# Nanobody design against competence protein TfoX

The target was competence protein TfoX from Alphaproteobacteria.

Target sequence: MSDIIAWIEEALAPVGAVTSRAMMGGRTVYCDGIVFAIVADDELWFKADATSDAIWDEAGCDRFTYQMGEKTGTMNYRRAPGDVHDDPDAMRHWAKIAIAAGARGQLKKAKRR

Starting nanobody, numbered sequentially along the chain: QVQLVESGGGLVQPGGSLRLSCVASGFTSSTYGYLAMGWFRQAPGKEREGLSRIISGSGGTTSYSDSVKGRFTISRDNAKNTVYLQMNSLKPEDTAVYYCARSVVDRELDIPIDYWGQGTQVTVSS

Structure prediction before any mutation:
Amino acid sequence: MSDIIAWIEEALAPVGAVTSRAMMGGRTVYCDGIVFAIVADDELWFKADATSDAIWDEAGCDRFTYQMGEKTGTMNYRRAPGDVHDDPDAMRHWAKIAIAAGARGQLKKAKRR
Amino acid sequence: QVQLVESGGGLVQPGGSLRLSCVASGFTSSTYGYLAMGWFRQAPGKEREGLSRIISGSGGTTSYSDSVKGRFTISRDNAKNTVYLQMNSLKPEDTAVYYCARSVVDRELDIPIDYWGQGTQVTVSS
Repeated sequence: MSDIIAWIEEALAPVGAVTSRAMMGGRTVYCDGIVFAIVADDELWFKADATSDAIWDEAGCDRFTYQMGEKTGTMNYRRAPGDVHDDPDAMRHWAKIAIAAGARGQLKKAKRR
Repeated sequence: QVQLVESGGGLVQPGGSLRLSCVASGFTSSTYGYLAMGWFRQAPGKEREGLSRIISGSGGTTSYSDSVKGRFTISRDNAKNTVYLQMNSLKPEDTAVYYCARSVVDRELDIPIDYWGQGTQVTVSS
């Protein structure tokens, strides 16, 4: 929902400039140009990677899944813990982990050139 | 290379029915994961309006806008890589260009990307 984007933007003001892009499947959310979250079906998903996976696993945050024919595929995004929706300290904590994962992903993409 | 092609538009009388098809091609599973497909429309001088979609992600659900709920039905034939929009009880205000869209996960960038068809005209007029 647009309310969740406004909340993220407010909570992350000390961290960086939040922007988003509308997609048919939801919204993609950026901080200073770094992709770190997706909003889909009114749920928030934070970007993860191999470095951060253990943190999300310990918190019990399940992965975003999608259908690939008969198979289920996954994306490196984790369901946000529920407290991010009403606690700005929680939002910043988890979003910073996601932003770091997004930044590592940008570096990894650049090195593969 | 990837392509969405809509068909089934045309001229119909009020109260009539049409069935739109959207055939997707070039979306290989090695490169793209399916996230969603949906139907949109745009009437002259108006913003593009979302009508219905089928989401593959968490939930795997269908949804409809209030303007078409109960009259339009989205469905999918995975074997034909095709999504349909059955439009019943058509009204003159349904006149628009109808677009198919597909959201996929680009496996290299790990982000969703939207692709759009060129559209098919539906005209409801007596």

All structures and effects described here were computed predictions, not measurements.

## The CDR loops around target M24, D41 and Y66

The first design changed the nanobody by G33Y in CDR1 and A101E in CDR3. G33 had grazed target Y66, and A101 had rested against target M24. The pair was predicted to impair binding, so the starting sequence remained the baseline. No reliable complex emerged, but a charged glutamate may have been a poor neighbour for the nonpolar methionine.

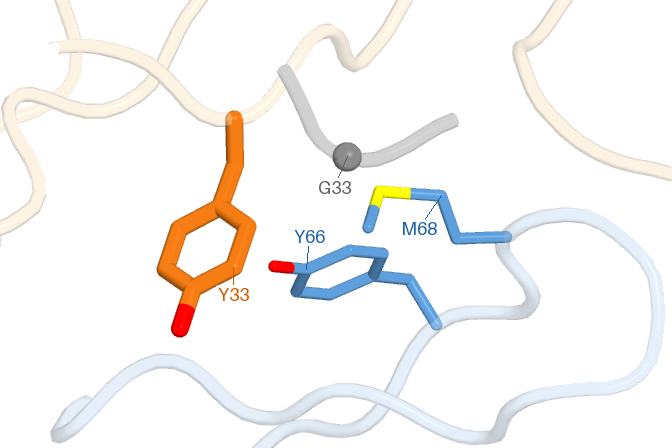
G33Y near target Y66 and M68, with the old side chain in gray, the new one in orange and target residues in blue. Throughout, dashed lines are the polar contacts of just the one model drawn; the text follows the consensus of the predictions, so the two can differ.

I55N and G59S both lay in CDR2, where I55 had only brushed target D41 and G59 had made no lasting contact. This design was predicted to improve binding and became the baseline. The new residues touched the target no more than the old ones. Elsewhere, binder L35 gained packing against target Y66, while some contacts with target M24 were lost. Asparagine may have suited the nearby acid better than isoleucine, but the contacts did not clearly explain the gain.

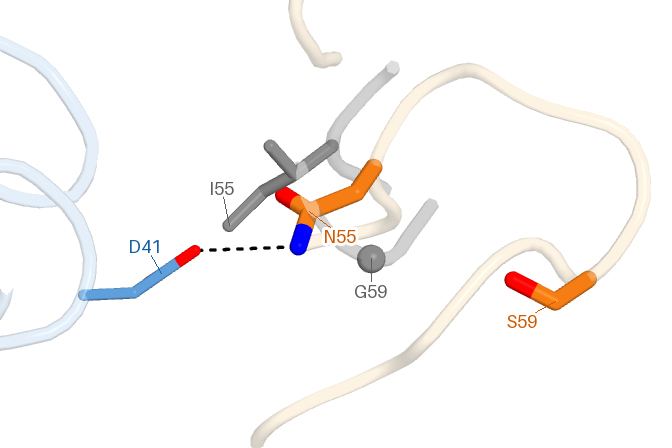
I55N and G59S, shown with target D41.

The next design combined Y34Q in CDR1 with R53Y in CDR2. The backbone of Y34 had hydrogen-bonded to that of target Q67, and R53 had lain against target M24 while forming a salt bridge with target D41. The changes were predicted to impair binding severely, and the nanobody could not be placed with confidence. Losing arginine's flexible reach or the ring at position 34 could each have contributed.

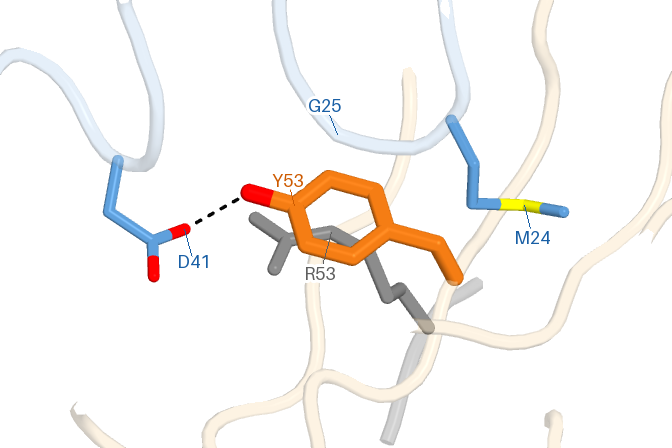
R53Y beside target M24, G25 and D41.

S29F and P112F put phenylalanines in CDR1 and CDR3. S29 had skimmed target M68 and G69, whereas P112 had packed against target M23 and I38 and hydrogen-bonded through its backbone to target R21. A large impairment of binding was predicted, with no dependable pose. The space occupied by the compact proline may have been too small for a phenyl ring.

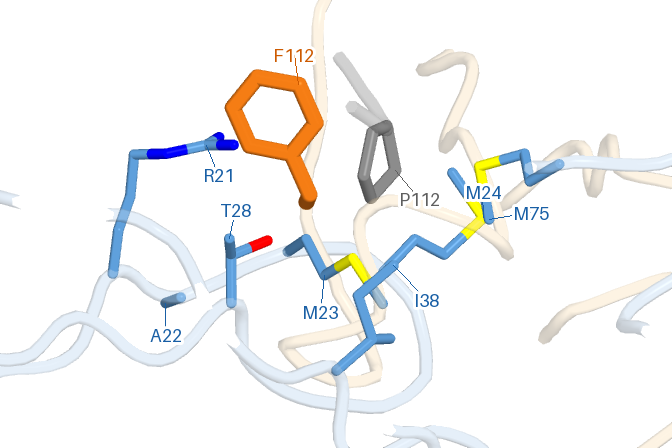
P112F laid onto the earlier design's pose, among target residues including R21, M23, T28 and I38.

S29V changed the same lightly engaged serine, this time alongside R107F in CDR3, where the arginine had leaned on target M68. These changes were predicted to impair binding greatly. V29 made no stable contact, and F107 only grazed target Y66. Although contacts appeared elsewhere, binder D110 lost its salt bridge to target K47 and binder D114 its packing on target M23, suggesting that CDR3 sat less well.

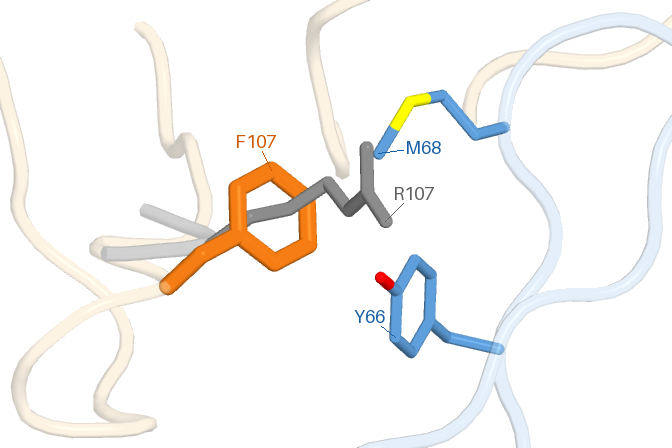
R107F with target Y66 and M68.

R53F and A101I altered two neighbours of target M24. R53 had packed against it and paired with target D41, while A101 had barely reached it. Binding was predicted to be strongly impaired, and no credible pose was found. Hydrophobic character alone seemed insufficient here, perhaps because a rigid ring and a branched side chain crowded the methionine.

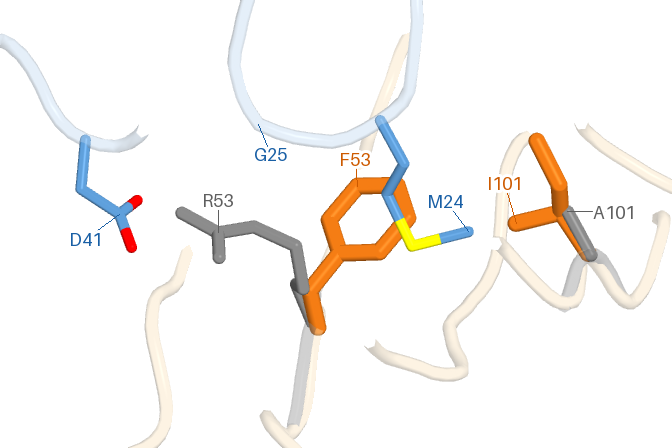
R53F and A101I laid onto the earlier design's pose, with target M24, G25 and D41.

## Target V35, K47 and K109, and the methionine patch

A36T in CDR1 was paired with L109Q in CDR3. The old residues had made only glancing contact, A36 with target M24 and L109 with target K109. The design was predicted to impair binding. T36 packed against target M24 and the Q109 backbone hydrogen-bonded to target K47, while binder R53 lost its salt bridge to target D41. These mixed gains and losses offered no clear explanation.

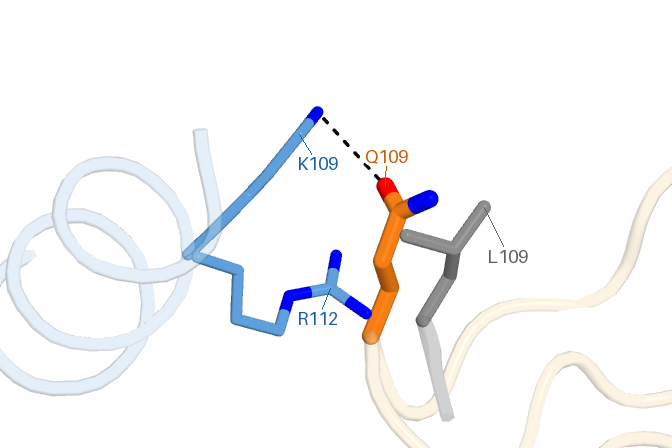
L109Q near target K109 and R112.

Within CDR3, S103M and I111D replaced residues that had sat against target M24 and V35, respectively. Together they were predicted to impair binding sharply. M103 stayed on target M24, but D111 traded its nonpolar contact for a salt bridge to target K47 and a hydrogen bond to target Y77. The pose shifted, and binder D110 lost its own bonds to those residues. The new aspartate may have competed with its neighbour while leaving target V35 uncovered.

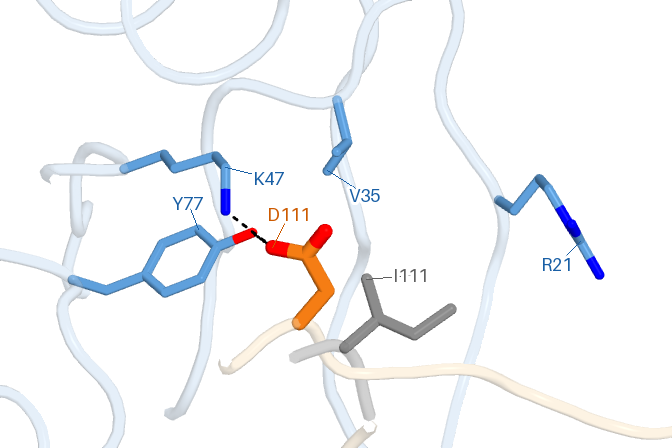
I111D among target R21, V35, K47 and Y77.

Another design joined N55S, at the fringe of target D41, with P112F, which again removed the proline lying on target M23 and I38. The predicted impairment of binding was large, and the complex could not be modelled reliably. Both designs containing F112 had fared alike, which cast suspicion on that change, although it was never tried alone.

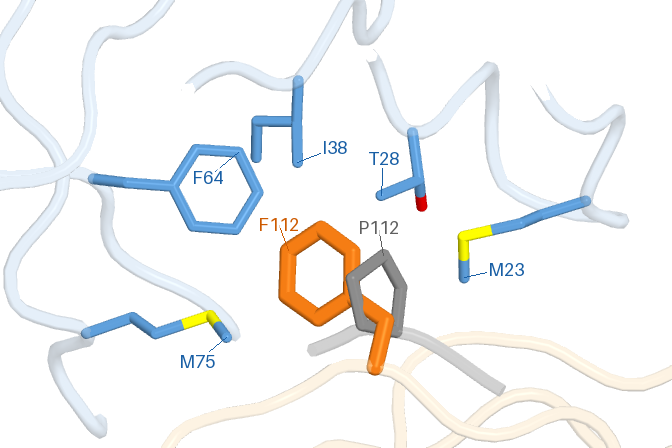
P112F with target M23, T28, I38, F64 and M75.

G33S and I111L came next. G33 had lightly touched target Y66 and Q67, and I111 had covered target V35. Binding was predicted to be essentially unchanged, and neither change was kept. S33 hydrogen-bonded to target Y66 and packed against it and target M68, while L111 met target T28 as well as V35. Leucine probably preserved the aliphatic fit. The salt bridge from binder R53 to target D41 disappeared with no net cost, suggesting that it was dispensable.

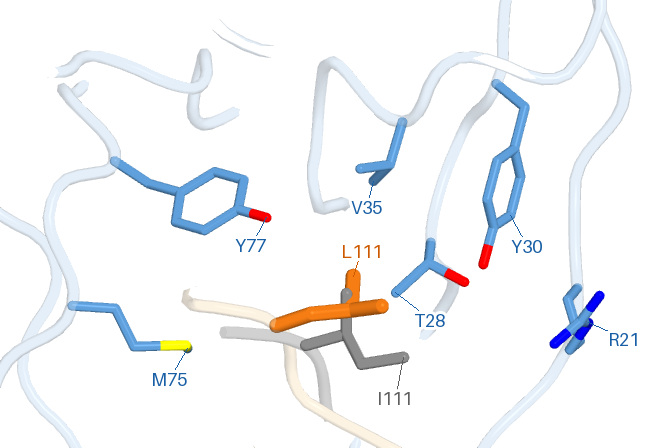
I111L among target residues including T28, Y30, V35 and Y77.

S103R and V105Y enlarged two CDR3 side chains. S103 had contacted target M24, and V105 had nestled against target Y66 and M75. This combination was predicted to impair binding. R103 packed against target M23 and M24 and bonded to the M24 backbone, while Y105 retained target M75 and bonded to the backbone of target N76. Binder D110 lost its hydrogen bond to that same backbone, so the larger residues may have displaced useful interactions.

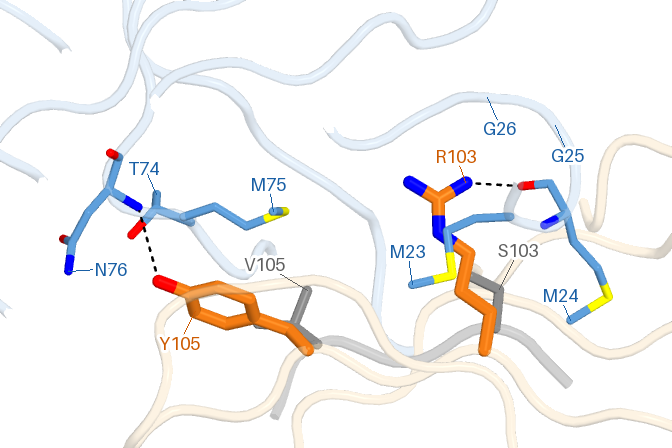
V105Y and S103R with target residues including M23, M24, M75 and N76.

L109D and I113T also fell in CDR3. L109 had scarcely touched K109 on a target helix, and I113 had had no consistent partner. The pair was predicted to improve binding and joined I55N and G59S in the baseline. Binder D109 formed a salt bridge with target K109 and a backbone hydrogen bond to target K47, while T113 remained unengaged. CDR1 contacts also rearranged, bringing binder Y34, L35 and A36 against target Y66, M75 and M24, respectively. Since glutamine at 109 had made the same backbone bond, charge pairing was a plausible source of the gain, though I113T may have contributed.

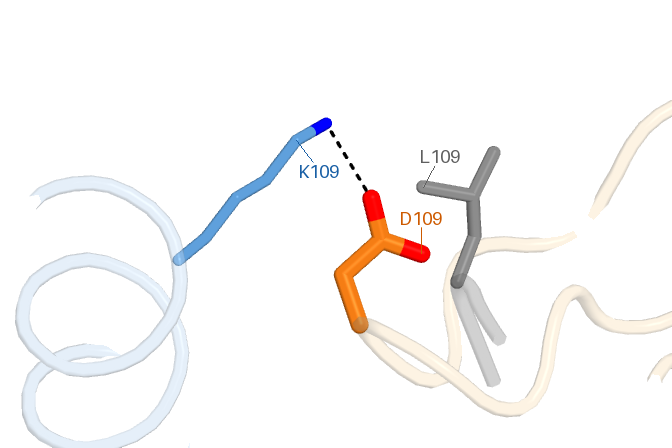
Binder change L109D beside target K109.

## CDR3 acids and the target strands bearing Y66 and Y77

T61S in CDR2 accompanied D114S in CDR3. T61 had brushed target D41, while D114 had packed against target M23 and M24 and hydrogen-bonded to the M24 backbone. Relative to the new baseline, the design was predicted to impair binding severely. S61 gained a hydrogen bond to target D41, but S114 had no steady hold on the target. Losing the aspartate's contacts was the likelier cause, even though binder S103 picked up interactions with target M24.

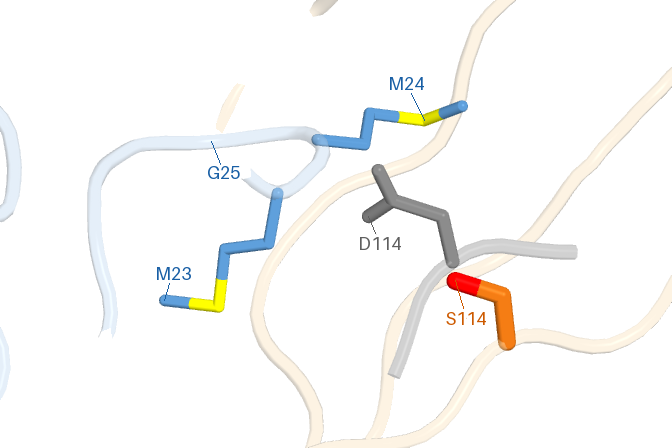
D114S next to target M23, M24 and G25.

Y34N and R107G changed two partners of target Y66. Y34 had packed against it, and R107 had hydrogen-bonded to it and to the backbone of target T74. Impaired binding was predicted. N34 still touched target Y66, whereas G107 made no persistent contact. The missing arginine bonds, a more flexible CDR3 or the smaller side chain at 34 could each have been responsible.

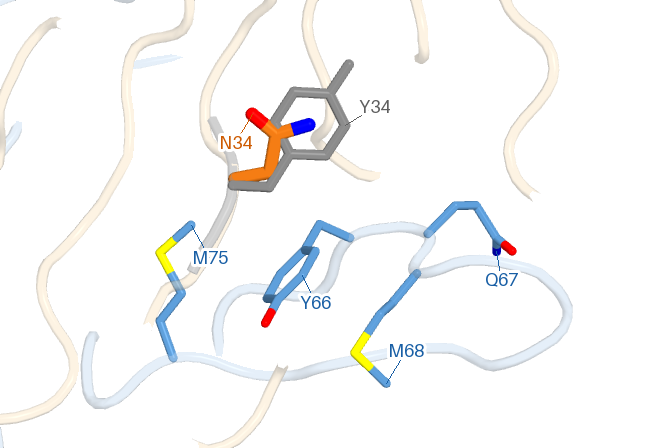
Y34N with target Y66, Q67, M68 and M75.

Y34T and I111W replaced the tyrosine on target Y66 and the isoleucine on target V35. They were predicted to impair binding by a wide margin. T34 only skimmed target F64, Y66 and M75, and binder S56 lost its backbone pairing with target Q67. W111 remained against target V35. Threonine may have been too short to replace the ring, and tryptophan may have been too bulky where leucine had seemed tolerable.

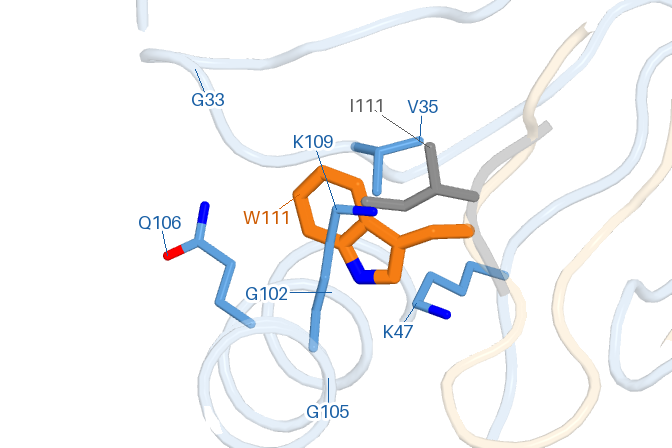
I111W among target residues including V35, K47, Q106 and K109.

Y34K was tried with V105Y, at positions that had rested on target Y66 and M75, respectively. Here binding was predicted to be heavily impaired. The pose shifted, with K34 lying against target G69 and Y105 contacting target Y66, M75 and the M24 backbone. Binder L35, A36 and N55 lost their respective interactions with target F64, M24 and D41. As in the earlier design with Y105, new contacts appeared to come at the expense of established ones.

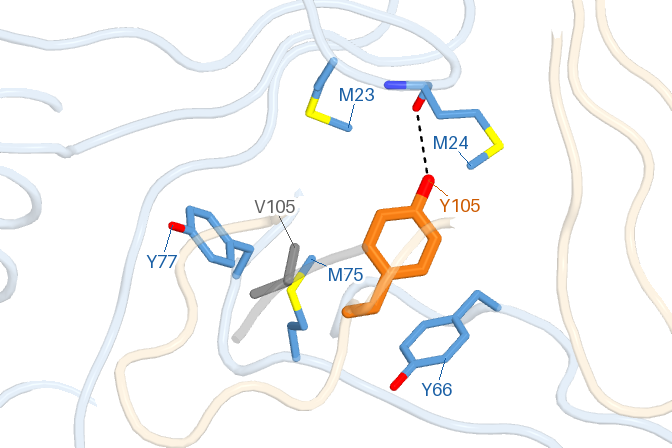
V105Y with target M23, M24, Y66, M75 and Y77.

D109W and D110V made adjacent CDR3 acids hydrophobic. D109 had paired with target K109 and bonded through its backbone to target K47, while D110 had packed against and hydrogen-bonded to target N76 and Y77. The changes were predicted to impair binding greatly, leaving no trustworthy pose. Nonpolar side chains probably could not satisfy this polar, positively charged surface.

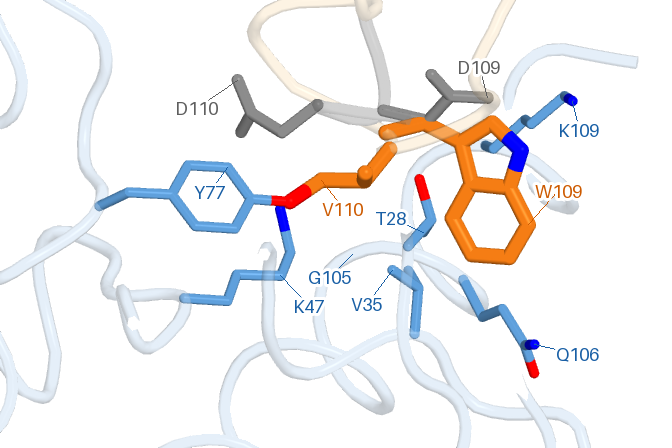
D110V and D109W with target residues including K47, Y77 and K109.

A36L enlarged the alanine touching target M24, and D110T replaced the aspartate engaged with target N76 and Y77. This design was predicted to impair binding strongly, and its placement on the target was uncertain. Leucine may have crowded the methionine, and threonine may have lacked aspartate's charge and bonding geometry, but the two effects could not be separated.

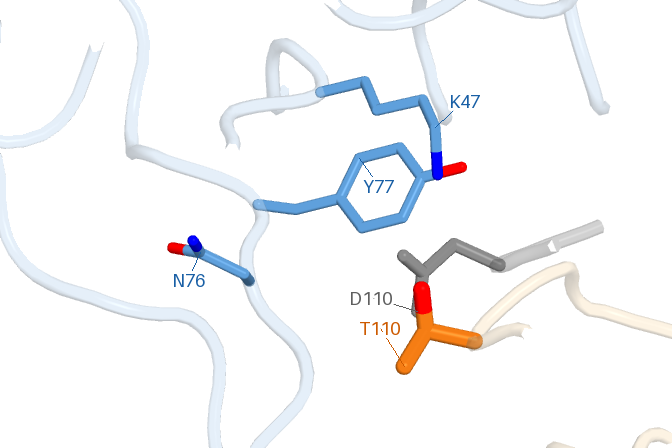
D110T beside target K47, N76 and Y77.

## The interface as a whole

The best design carried I55N, G59S, L109D and I113T. Together these changes were predicted to improve binding greatly over the start, with moderate confidence in the modelled interface.

Final sequence: QVQLVESGGGLVQPGGSLRLSCVASGFTSSTYGYLAMGWFRQAPGKEREGLSRINSGSSGTTSYSDSVKGRFTISRDNAKNTVYLQMNSLKPEDTAVYYCARSVVDREDDIPTDYWGQGTQVTVSS

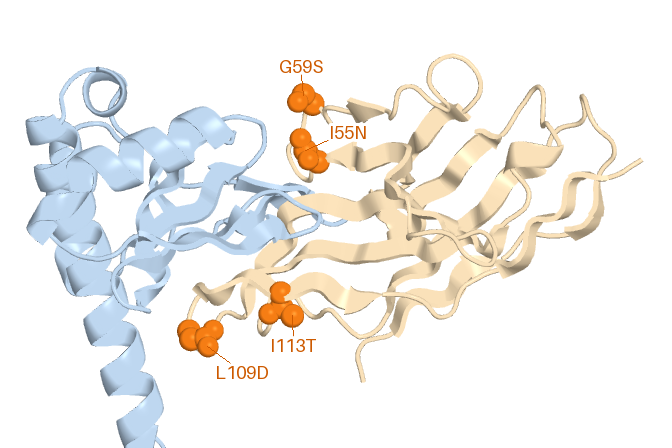
The final complex, with the target in pale blue, the binder in pale orange and side chains that differ from the start as orange spheres.

Because changes came in pairs, preferences at single positions remained inferences. The predictions favored an acidic CDR3 stretch, with binder E108 and D109 facing target R112 and K109, and binder D110 bonded to target N76 and Y77. Beside it, they favored a medium aliphatic residue at 111 against target V35, and proline at 112 against target M23, T28 and I38.

Around target M24, the preferred binder kept small residues at 36, 101 and 103, together with F40, R53 and D114. Near target Y66 and M75, it kept aromatic Y34, aliphatic L35 and V105, and hydrogen-bonding R107. Polar CDR2 residues completed the interface, with N55 meeting target D41 and the S56 backbone pairing with target Q67.

The predictions disfavored designs that added bulk around target M24, put aromatic rings at binder positions 53, 105, 111 or 112, placed an acid at 111, or replaced binder Y34, R107, D110 or D114.